# Side-chain changes in a minibinder against a ParB/Sulfiredoxin domain protein

The starting design was a helical minibinder of 91 residues, set against a ParB/Sulfiredoxin domain-containing protein from Bacillota. All structures and binding outcomes here were computed, not measured.

Target sequence, possibly a single domain of the protein: MRVQQVDIEEIIFIKKDYRKSMYESIKRIGLSFPIKVVIEDGKYYCQDGHKRLSAIMDMKEEEIYFKRRKINIIVMNNGNSRSNDCWRSKNMH

Starting binder: QSIVEKAFEELEKQFDFENINEKSAKELIIRYLKIVVENPEYHEEFSAKFFEFLVRKFEKLGKKGKKLIEEFLSRQDEFEELHFEIEKELQ

Backbone model:
């Protein structure tokens, strides 16, 4: 598995509530771990890290967003599977 | 040799990866988080390289190592929140 860097707007994720402590920590320190994604139809779908991404997206009006929007990701090997990991088709029903 | 590379060499020396278990793997993650908190300008390089470091060390352990990696990946939000507690400890 390899780590890549992408812009947060390239990642499809579900908006979730997060604790203020997570927001403040990411704002001050940044992310310590990459976001887990799969590729499906040429797009990055978040598998784990929805709260972290939600917090960063809420920084959009702050100057720090310029730094935090660059996201390290891990691309998982499930992009062509119809397994229950395909949240786009399953979560939308 | 970069600050990030030196940090991973120190982590490698501090832990016994042949006998690593869930408790010591958590201790490794906490130690890593302390290093990131102390060097926040390097967080992008740390986050990119830490996962590769874990895979390299744990994949040699076969099924046990794979399970530890999967547990780590499933608990990343929990570990990211530990930054706040770690910053308080380092004051």
């Amino acid at each position: 598995m390899r780590v890549q860097q992408v812009d947060i707007e390239e990642i499809i994720f579900i908006k979730k509530d997060y604790r203020k402590s997570m927001y403040e920590s990411i704002k001050r320190i940044g992310l310590s771990f990459p976001i887990k994604v799969v590729i499906e139809d040429g797009k990055y779908y978040c598998q784990d890290g929805h709260k972290r991404l939600s917090a960063i997206m809420d920084m959009k009006e702050e100057e720090i967003y310029f730094k935090r929007r660059k996201i390290n990701i891990i691309v998982m090997n499930n992009g062509n599977s119809r397994s229950n990991d395909c949240w786009r088709s399953k979560n939308m029903h | 040799q970069s600050i990030v590379e030196k940090a991973f060499e120190e982590l490698e020396k501090q832990f016994d990866f042949e006998n690593i278990n869930e408790k010591s793997a958590k201790e490794l993650i906490i130690r890593y988080l302390k290093i990131v908190v102390e060097n926040p300008e390097y967080h992008e390089e740390f986050s990119a390289k830490f996962f590769e470091f874990l895979v390299r060390k744990f994949e040699k352990l076969g099924k046990k190592g794979k399970k530890l990696i999967e547990e780590f990946l499933s608990r990343q939000d929990e570990f990211e929140e530990l930054h706040f507690e770690i910053e308080k400890e380092l004051q």

The binder sat with its second, third and fourth helices around target Phe33, which it surrounded with side chains including Tyr32, Leu33, Phe50, Phe72 and Phe79. Binder Glu80 hydrogen-bonded to the backbone of the same target loop and, like binder Asp77, formed a salt bridge with target Arg52. Binder His43 and His83 both touched target Ile29, while binder Phe51 covered target Met1, Val3 and Ile74.

Each mutant was made from the best design so far, and its changes were carried forward only if predicted binding improved.

## Ala48Leu/Phe84Glu

Binder Ala48, in helix 3, touched target Val3, and binder Phe84, in helix 4, touched target Ser21. The mutant's predicted affinity came out ahead of the starting design's, and both changes were kept. Leu48 reached target Gln4 and Asn72, while Glu84 lay against target Ser25. Leucine's longer reach or glutamate's fit with polar surroundings may have helped.

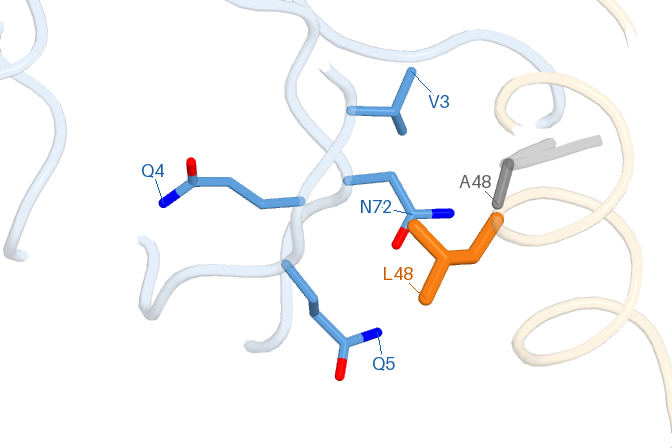
Ala48Leu, with the old side chain gray, the new one orange, and target Val3, Gln4, Gln5 and Asn72 blue. The close-ups each come from a single predicted structure, whose polar contacts are dashed; the text goes by what most predictions agree on, which may be fewer bonds.

## His43Ala/Phe79Met

Binder His43, in helix 3, hydrogen-bonded to target Ser32 and the backbone of Ile29 and Leu31. Binder Phe79, in helix 4, rested on target Phe33. What the pair did, basically, was reduce predicted binding sharply. Ala43 only grazed target Ile29, while Met79 still met Phe33. Lost hydrogen bonds, lost aromatic packing or both could be responsible.

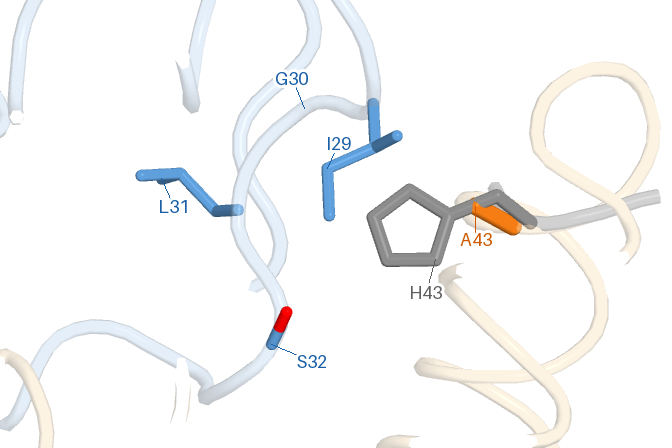
His43Ala beside target Ile29, Gly30, Leu31 and Ser32.

## His43Ser/Gln76Met

Binder His43 held the target loop, while binder Gln76, in helix 4, touched target Phe33 and hydrogen-bonded to Arg52. What these changes produced was essentially unaltered binding in the model, and neither was kept. Ser43 retained the backbone bond to target Ile29, and Met76 still lay against Phe33 and Arg52. A small hydroxyl could apparently do part of the histidine's job.

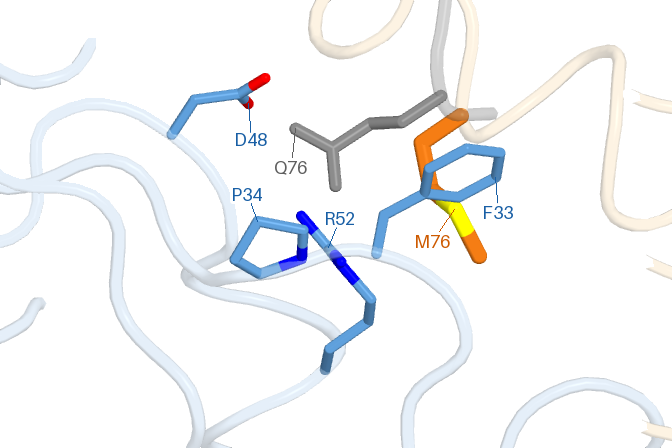
Gln76Met with target Phe33, Pro34, Asp48 and Arg52.

## Glu52Asp/Ile69Thr

Binder Glu52, in helix 3, touched target Val3, and binder Ile69, in helix 4, touched target Met1. The changes seemed to hurt predicted binding. The binder shifted, Asp52 formed a salt bridge with target Arg2, and Thr69 had no stable contact. The new charge pair may not have repaid the lost packing.

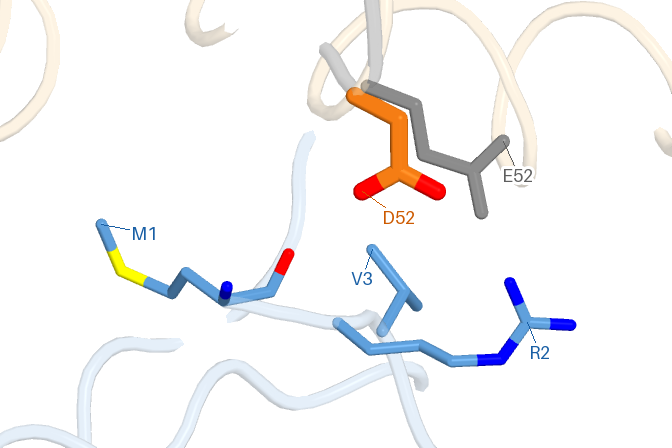
Glu52Asp near target Met1, Arg2 and Val3, with the old binder laid onto the new pose.

## Glu52Val/Glu80Asn

Binder Glu52 lay on target Val3, while binder Glu80, in helix 4, hydrogen-bonded to the backbone of target Ser32 and Phe33. Predicted affinity came out far behind the best design so far. The binder could not be placed reliably, leaving its contacts unknown. Asparagine, shorter and uncharged, might fail to grip that backbone, but neither change was tested alone.

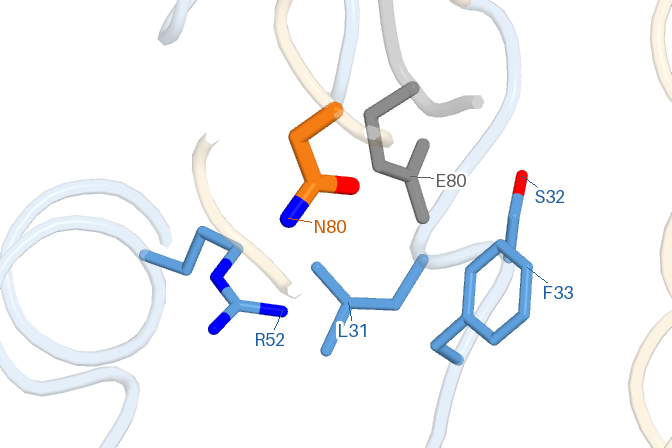
Glu80Asn with target Leu31, Ser32, Phe33 and Arg52.

## Leu48Val

Binder Leu48 touched target Gln4 and Asn72. Shortening it to valine reduced predicted binding. Val48 met target Val3 instead, as alanine had, and binder Tyr32 lost its hold on target Ser32. Valine branches close to the backbone and probably lacked leucine's reach.

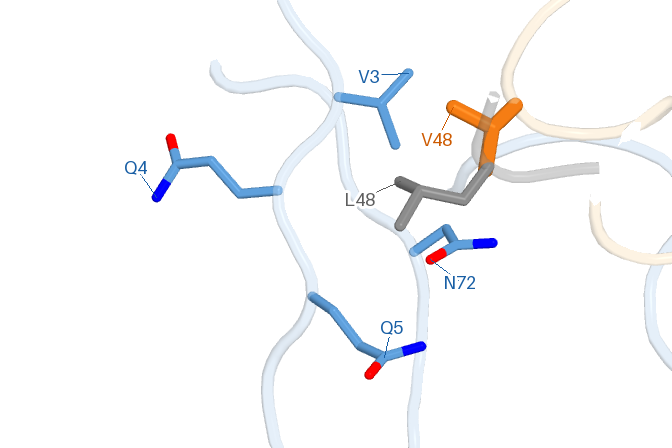
Leu48Val beside target Val3, Gln4, Gln5 and Asn72.

## Gln76Trp

Binder Gln76 lay against target Phe33 and Arg52, hydrogen-bonding to the latter. Tryptophan produced tighter predicted binding and was carried forward. Trp76 still touched both residues, reached target Met22 and hydrogen-bonded to target Asp48. Its indole plausibly suited this mixed surface by offering both a broad face for packing and an NH for the carboxylate.

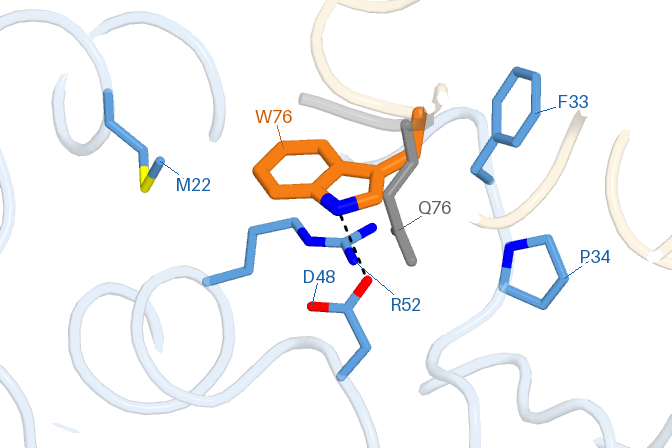
Gln76Trp among target Met22, Phe33, Pro34, Asp48 and Arg52.

## Phe79Tyr

Binder Phe79 rested on target Phe33. Adding a hydroxyl to its ring seemed to hurt modelled binding. Tyr79 kept the same partner, so the contacts did not explain the loss, though burying a polar group may have carried a cost.

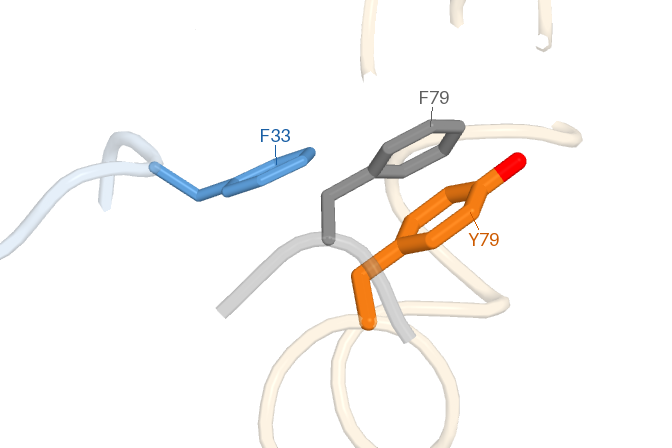
Phe79Tyr next to target Phe33.

## Leu48Val/Trp76Met

Binder Leu48 touched target Val3, Gln4 and Asn72, while binder Trp76 engaged target Met22, Phe33, Asp48 and Arg52. The mutant's computed affinity came out behind. Val48 made only glancing contact, and Met76 lay on target Phe33 and Pro34 without the bond to Asp48. Valine had already been unfavorable alone, so methionine's share was unclear.

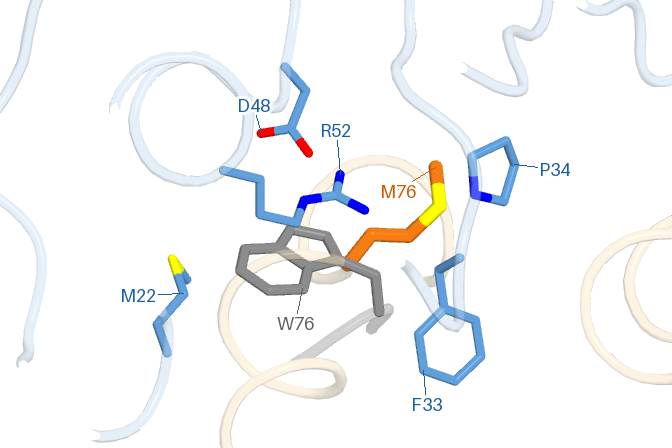
Trp76Met with target Met22, Phe33, Pro34, Asp48 and Arg52.

## Gln14Glu/Leu48Val

Binder Gln14, in helix 1, had no lasting target contact, whereas binder Leu48 met target Val3, Gln4 and Asn72. Together the changes greatly reduced predicted binding. No dependable arrangement of the complex emerged. Valine was the likelier cause given its earlier results, although the added charge could have contributed.

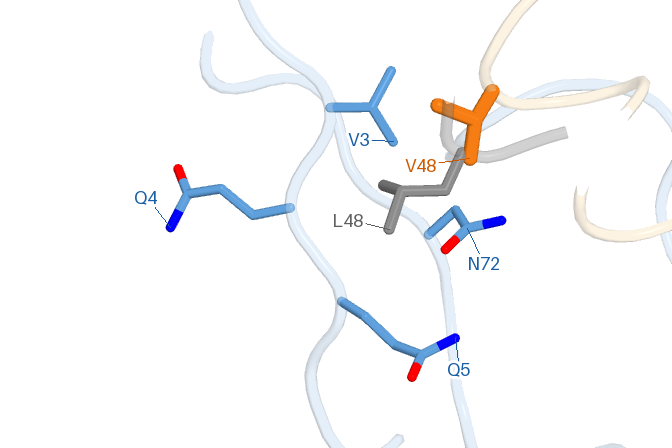
Leu48Val with target Val3, Gln4, Gln5 and Asn72.

## Phe58Leu/Lys66Glu

Binder Phe58, in helix 3, made no consistent target contact, and binder Lys66, in helix 4, touched target Met1. The pair produced weaker predicted binding. Leu58 stayed off the target and Glu66 still met Met1, but binder Glu80 lost its bond to the backbone of target Ser32. The effect may have been indirect.

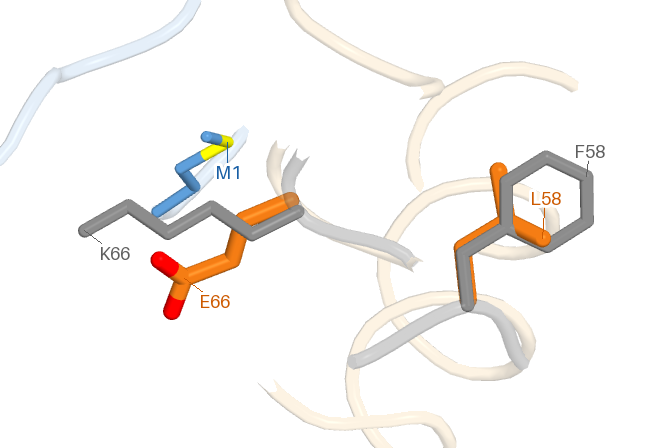
Lys66Glu and Phe58Leu, with target Met1.

## Trp76Gly/His83Asn

Binder Trp76 spanned target Met22, Phe33, Asp48 and Arg52. Binder His83, also in helix 4, touched target Ile29 and hydrogen-bonded to Ser32. The changes seemed to do little to predicted binding and were not kept. Gly76 scarcely reached the target, while Asn83 retained histidine's contacts and added a bond to target Ser25. Either asparagine offset the loss, or the indole was less necessary than its contacts suggested.

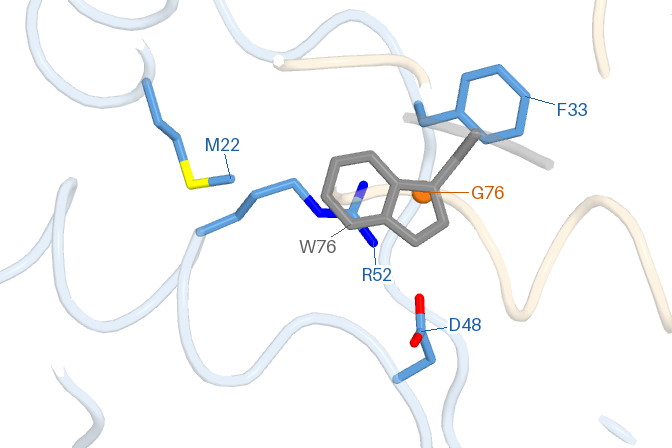
Trp76Gly with target Met22, Phe33, Asp48 and Arg52.

## Ile29Leu/Trp76Tyr

The binder's own Ile29, in helix 2, touched target Phe33, as did binder Trp76. This mutant's predicted affinity came out far behind. Both new residues still met Phe33, but Tyr76 lacked the contacts with target Met22 and Asp48, and binder Glu80 and His83 lost bonds to target Ser32. Since glycine had been tolerated at 76 alongside Asn83, a disturbed grip on the loop seemed a better explanation than lost bulk.

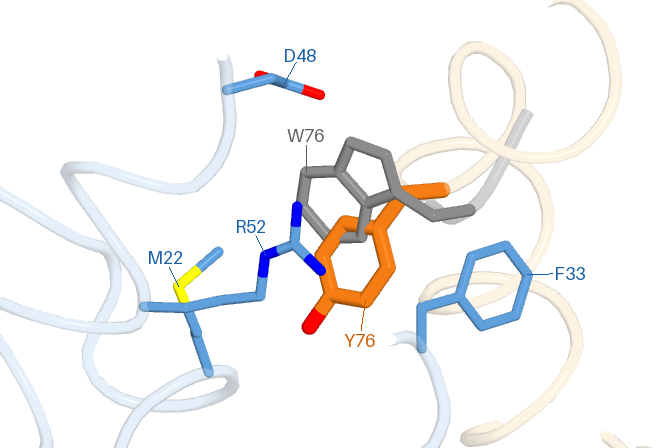
Trp76Tyr with target Met22, Phe33, Asp48 and Arg52.

## His83Lys

Binder His83 touched target Ile29 and hydrogen-bonded to target Ser32. What lysine did here was reduce predicted binding. Lys83 kept both contacts and added a bond to the backbone of target Gly30. However, binder Glu80 lost its bond to target Ser32, and binder Glu84 its bond to target Ser25, which may have outweighed the gain.

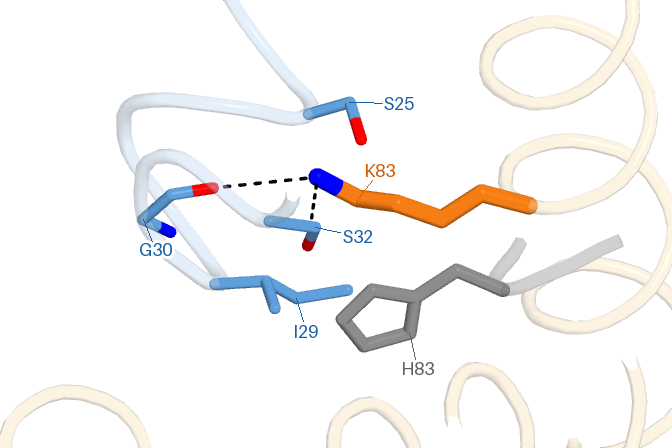
His83Lys beside target Ser25, Ile29, Gly30 and Ser32.

## Leu48Val in the Trp76 design

Binder Leu48, touching target Val3, Gln4 and Asn72, was again changed alone, now with Trp76 present. This produced much weaker predicted binding. Val48 retained only Val3, and neighboring binder residues Phe51, Glu52 and Val55 lost contacts with target Phe33, Val3 and Met1, respectively. The shorter side chain seemed to unsettle packing along helix 3.

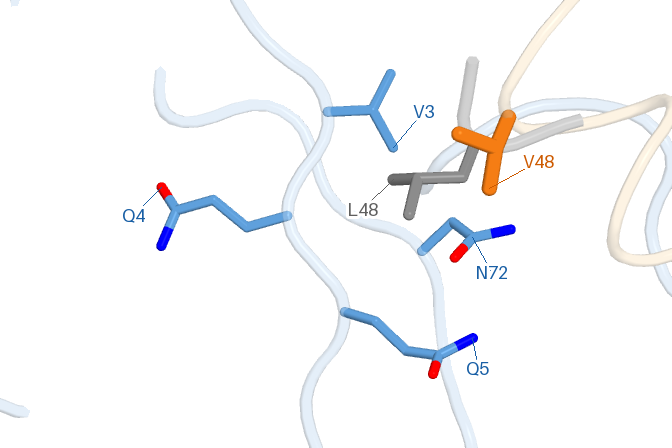
Leu48Val near target Val3, Gln4, Gln5 and Asn72.

## Phe72Tyr

Binder Phe72, in helix 4, only brushed target Phe33. The change to tyrosine seemed to hurt computed binding. Tyr72 made no stable target contact, and binder Glu80 again lost its bond to target Ser32. The hydroxyl may have disturbed the binder's own packing.

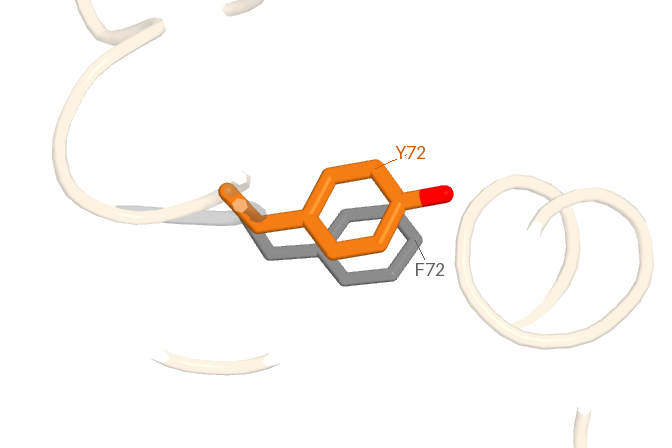
Phe72Tyr, with no target residue close enough to be drawn.

## His43Ser/His83Lys

Binder His43 hydrogen-bonded to the backbone of target Ile29 and Leu31, while binder His83 engaged target Ile29 and Ser32. Predicted affinity came out ahead of the best design so far, and both changes were kept.

The binder shifted. Ser43 bonded to the backbone of target Ile29, Lys83 bonded to target Ser32 and the Gly30 backbone, and binder Tyr32 and Leu33 closed onto target Phe33. Lysine alone had been unfavorable, so serine made the difference in this setting, perhaps by leaving room for the binder to settle differently around the loop.

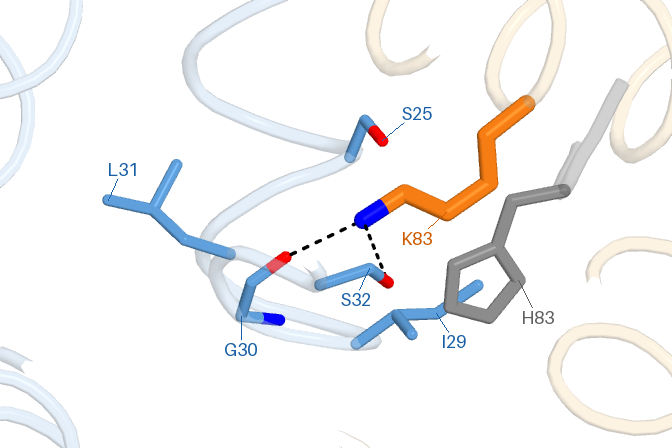
His83Lys with target Ser25, Ile29, Gly30, Leu31 and Ser32.

## Glu44Ser/Leu48Val

In the new pose, binder Glu44, in helix 3, formed a salt bridge with target Lys70, and binder Leu48 merely skimmed target Gln5 and Asn72. The changes produced weaker predicted binding. Ser44 hydrogen-bonded to target Asn72, and Val48 touched target Val3 and Asn72. These gains apparently did not cover the loss of the salt bridge and of binder Trp76's packing against target Ile35, Asp48 and Gly49.

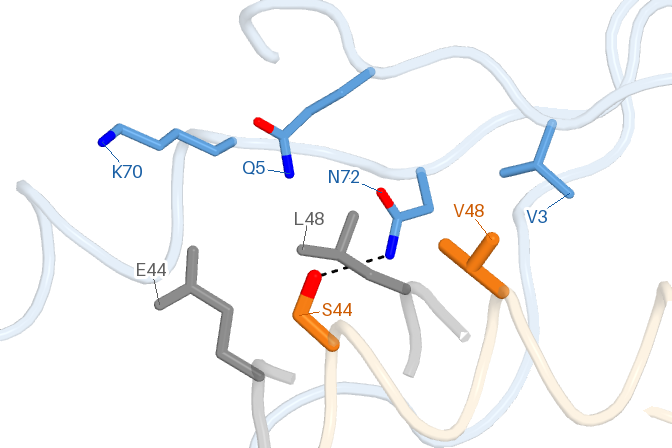
Glu44Ser and Leu48Val with target Val3, Gln5, Lys70 and Asn72.

## Glu44Ser/Phe79Tyr

Binder Glu44 paired with target Lys70, and binder Phe79 rested on target Phe33. The changes seemed to hurt predicted binding badly. Ser44 traded the salt bridge for hydrogen bonds to target Gln5 and Asn72, Tyr79 stayed on Phe33, and binder Trp76 again lost packing. Tyrosine had been unfavorable alone, and losing the charge pair may have compounded that.

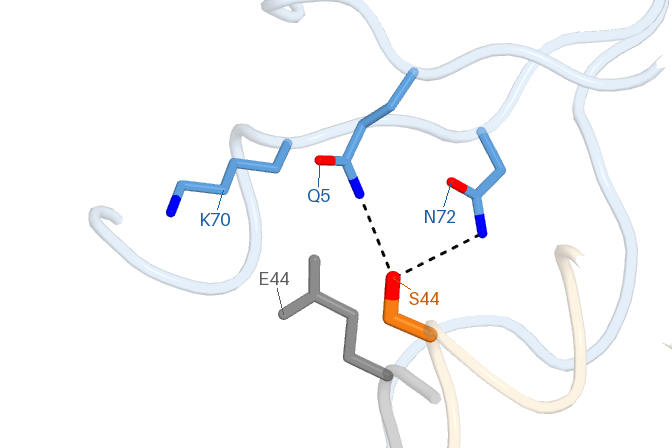
Glu44Ser beside target Gln5, Lys70 and Asn72.

## Ala48Leu/Phe84Glu/Gln76Trp/His43Ser/His83Lys

The best design overall carried these five changes and was predicted to bind far better than the start, with a confidently modelled interface.

Final binder: QSIVEKAFEELEKQFDFENINEKSAKELIIRYLKIVVENPEYSEEFSLKFFEFLVRKFEKLGKKGKKLIEEFLSRWDEFEELKEEIEKELQ

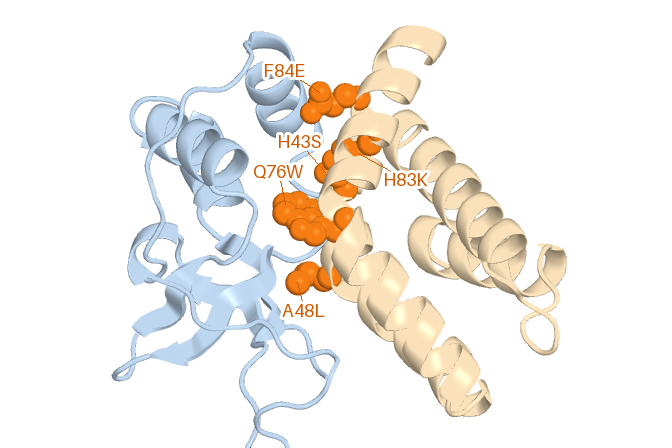
The whole final complex, with the target pale blue, the binder pale orange and the side chains that differ from the start as orange spheres.

## What this target wants from a binder

The predictions favor a hydrophobic, largely aromatic pocket for target Phe33, formed by binder Tyr32, Leu33, Phe50, Phe72, Trp76 and Phe79, with binder Phe51 covering the patch around target Met1 and Val3. Tryptophan at 76 gave the only gain from a lone change, although glycine was tolerated there alongside Asn83.

Around that pocket, they favor polar side chains that hydrogen-bond to the target backbone from Ile29 to Phe33: binder Glu80, and Ser43 together with Lys83. Acidic binder residues complement the nearby positive charges, with Glu44 facing target Lys70, Asp77 and Glu84 facing target Arg52, and Glu87 facing target Arg28, though none was tested alone.

At binder position 48 the predictions favor leucine over valine, even though leucine's final contacts were light. They also argue against tyrosine at 72 or 79, and against Lys83 while His43 remains. Binder Ala43, Ser44, Tyr76 and Asn80 deserve caution too, but each was seen only alongside another change.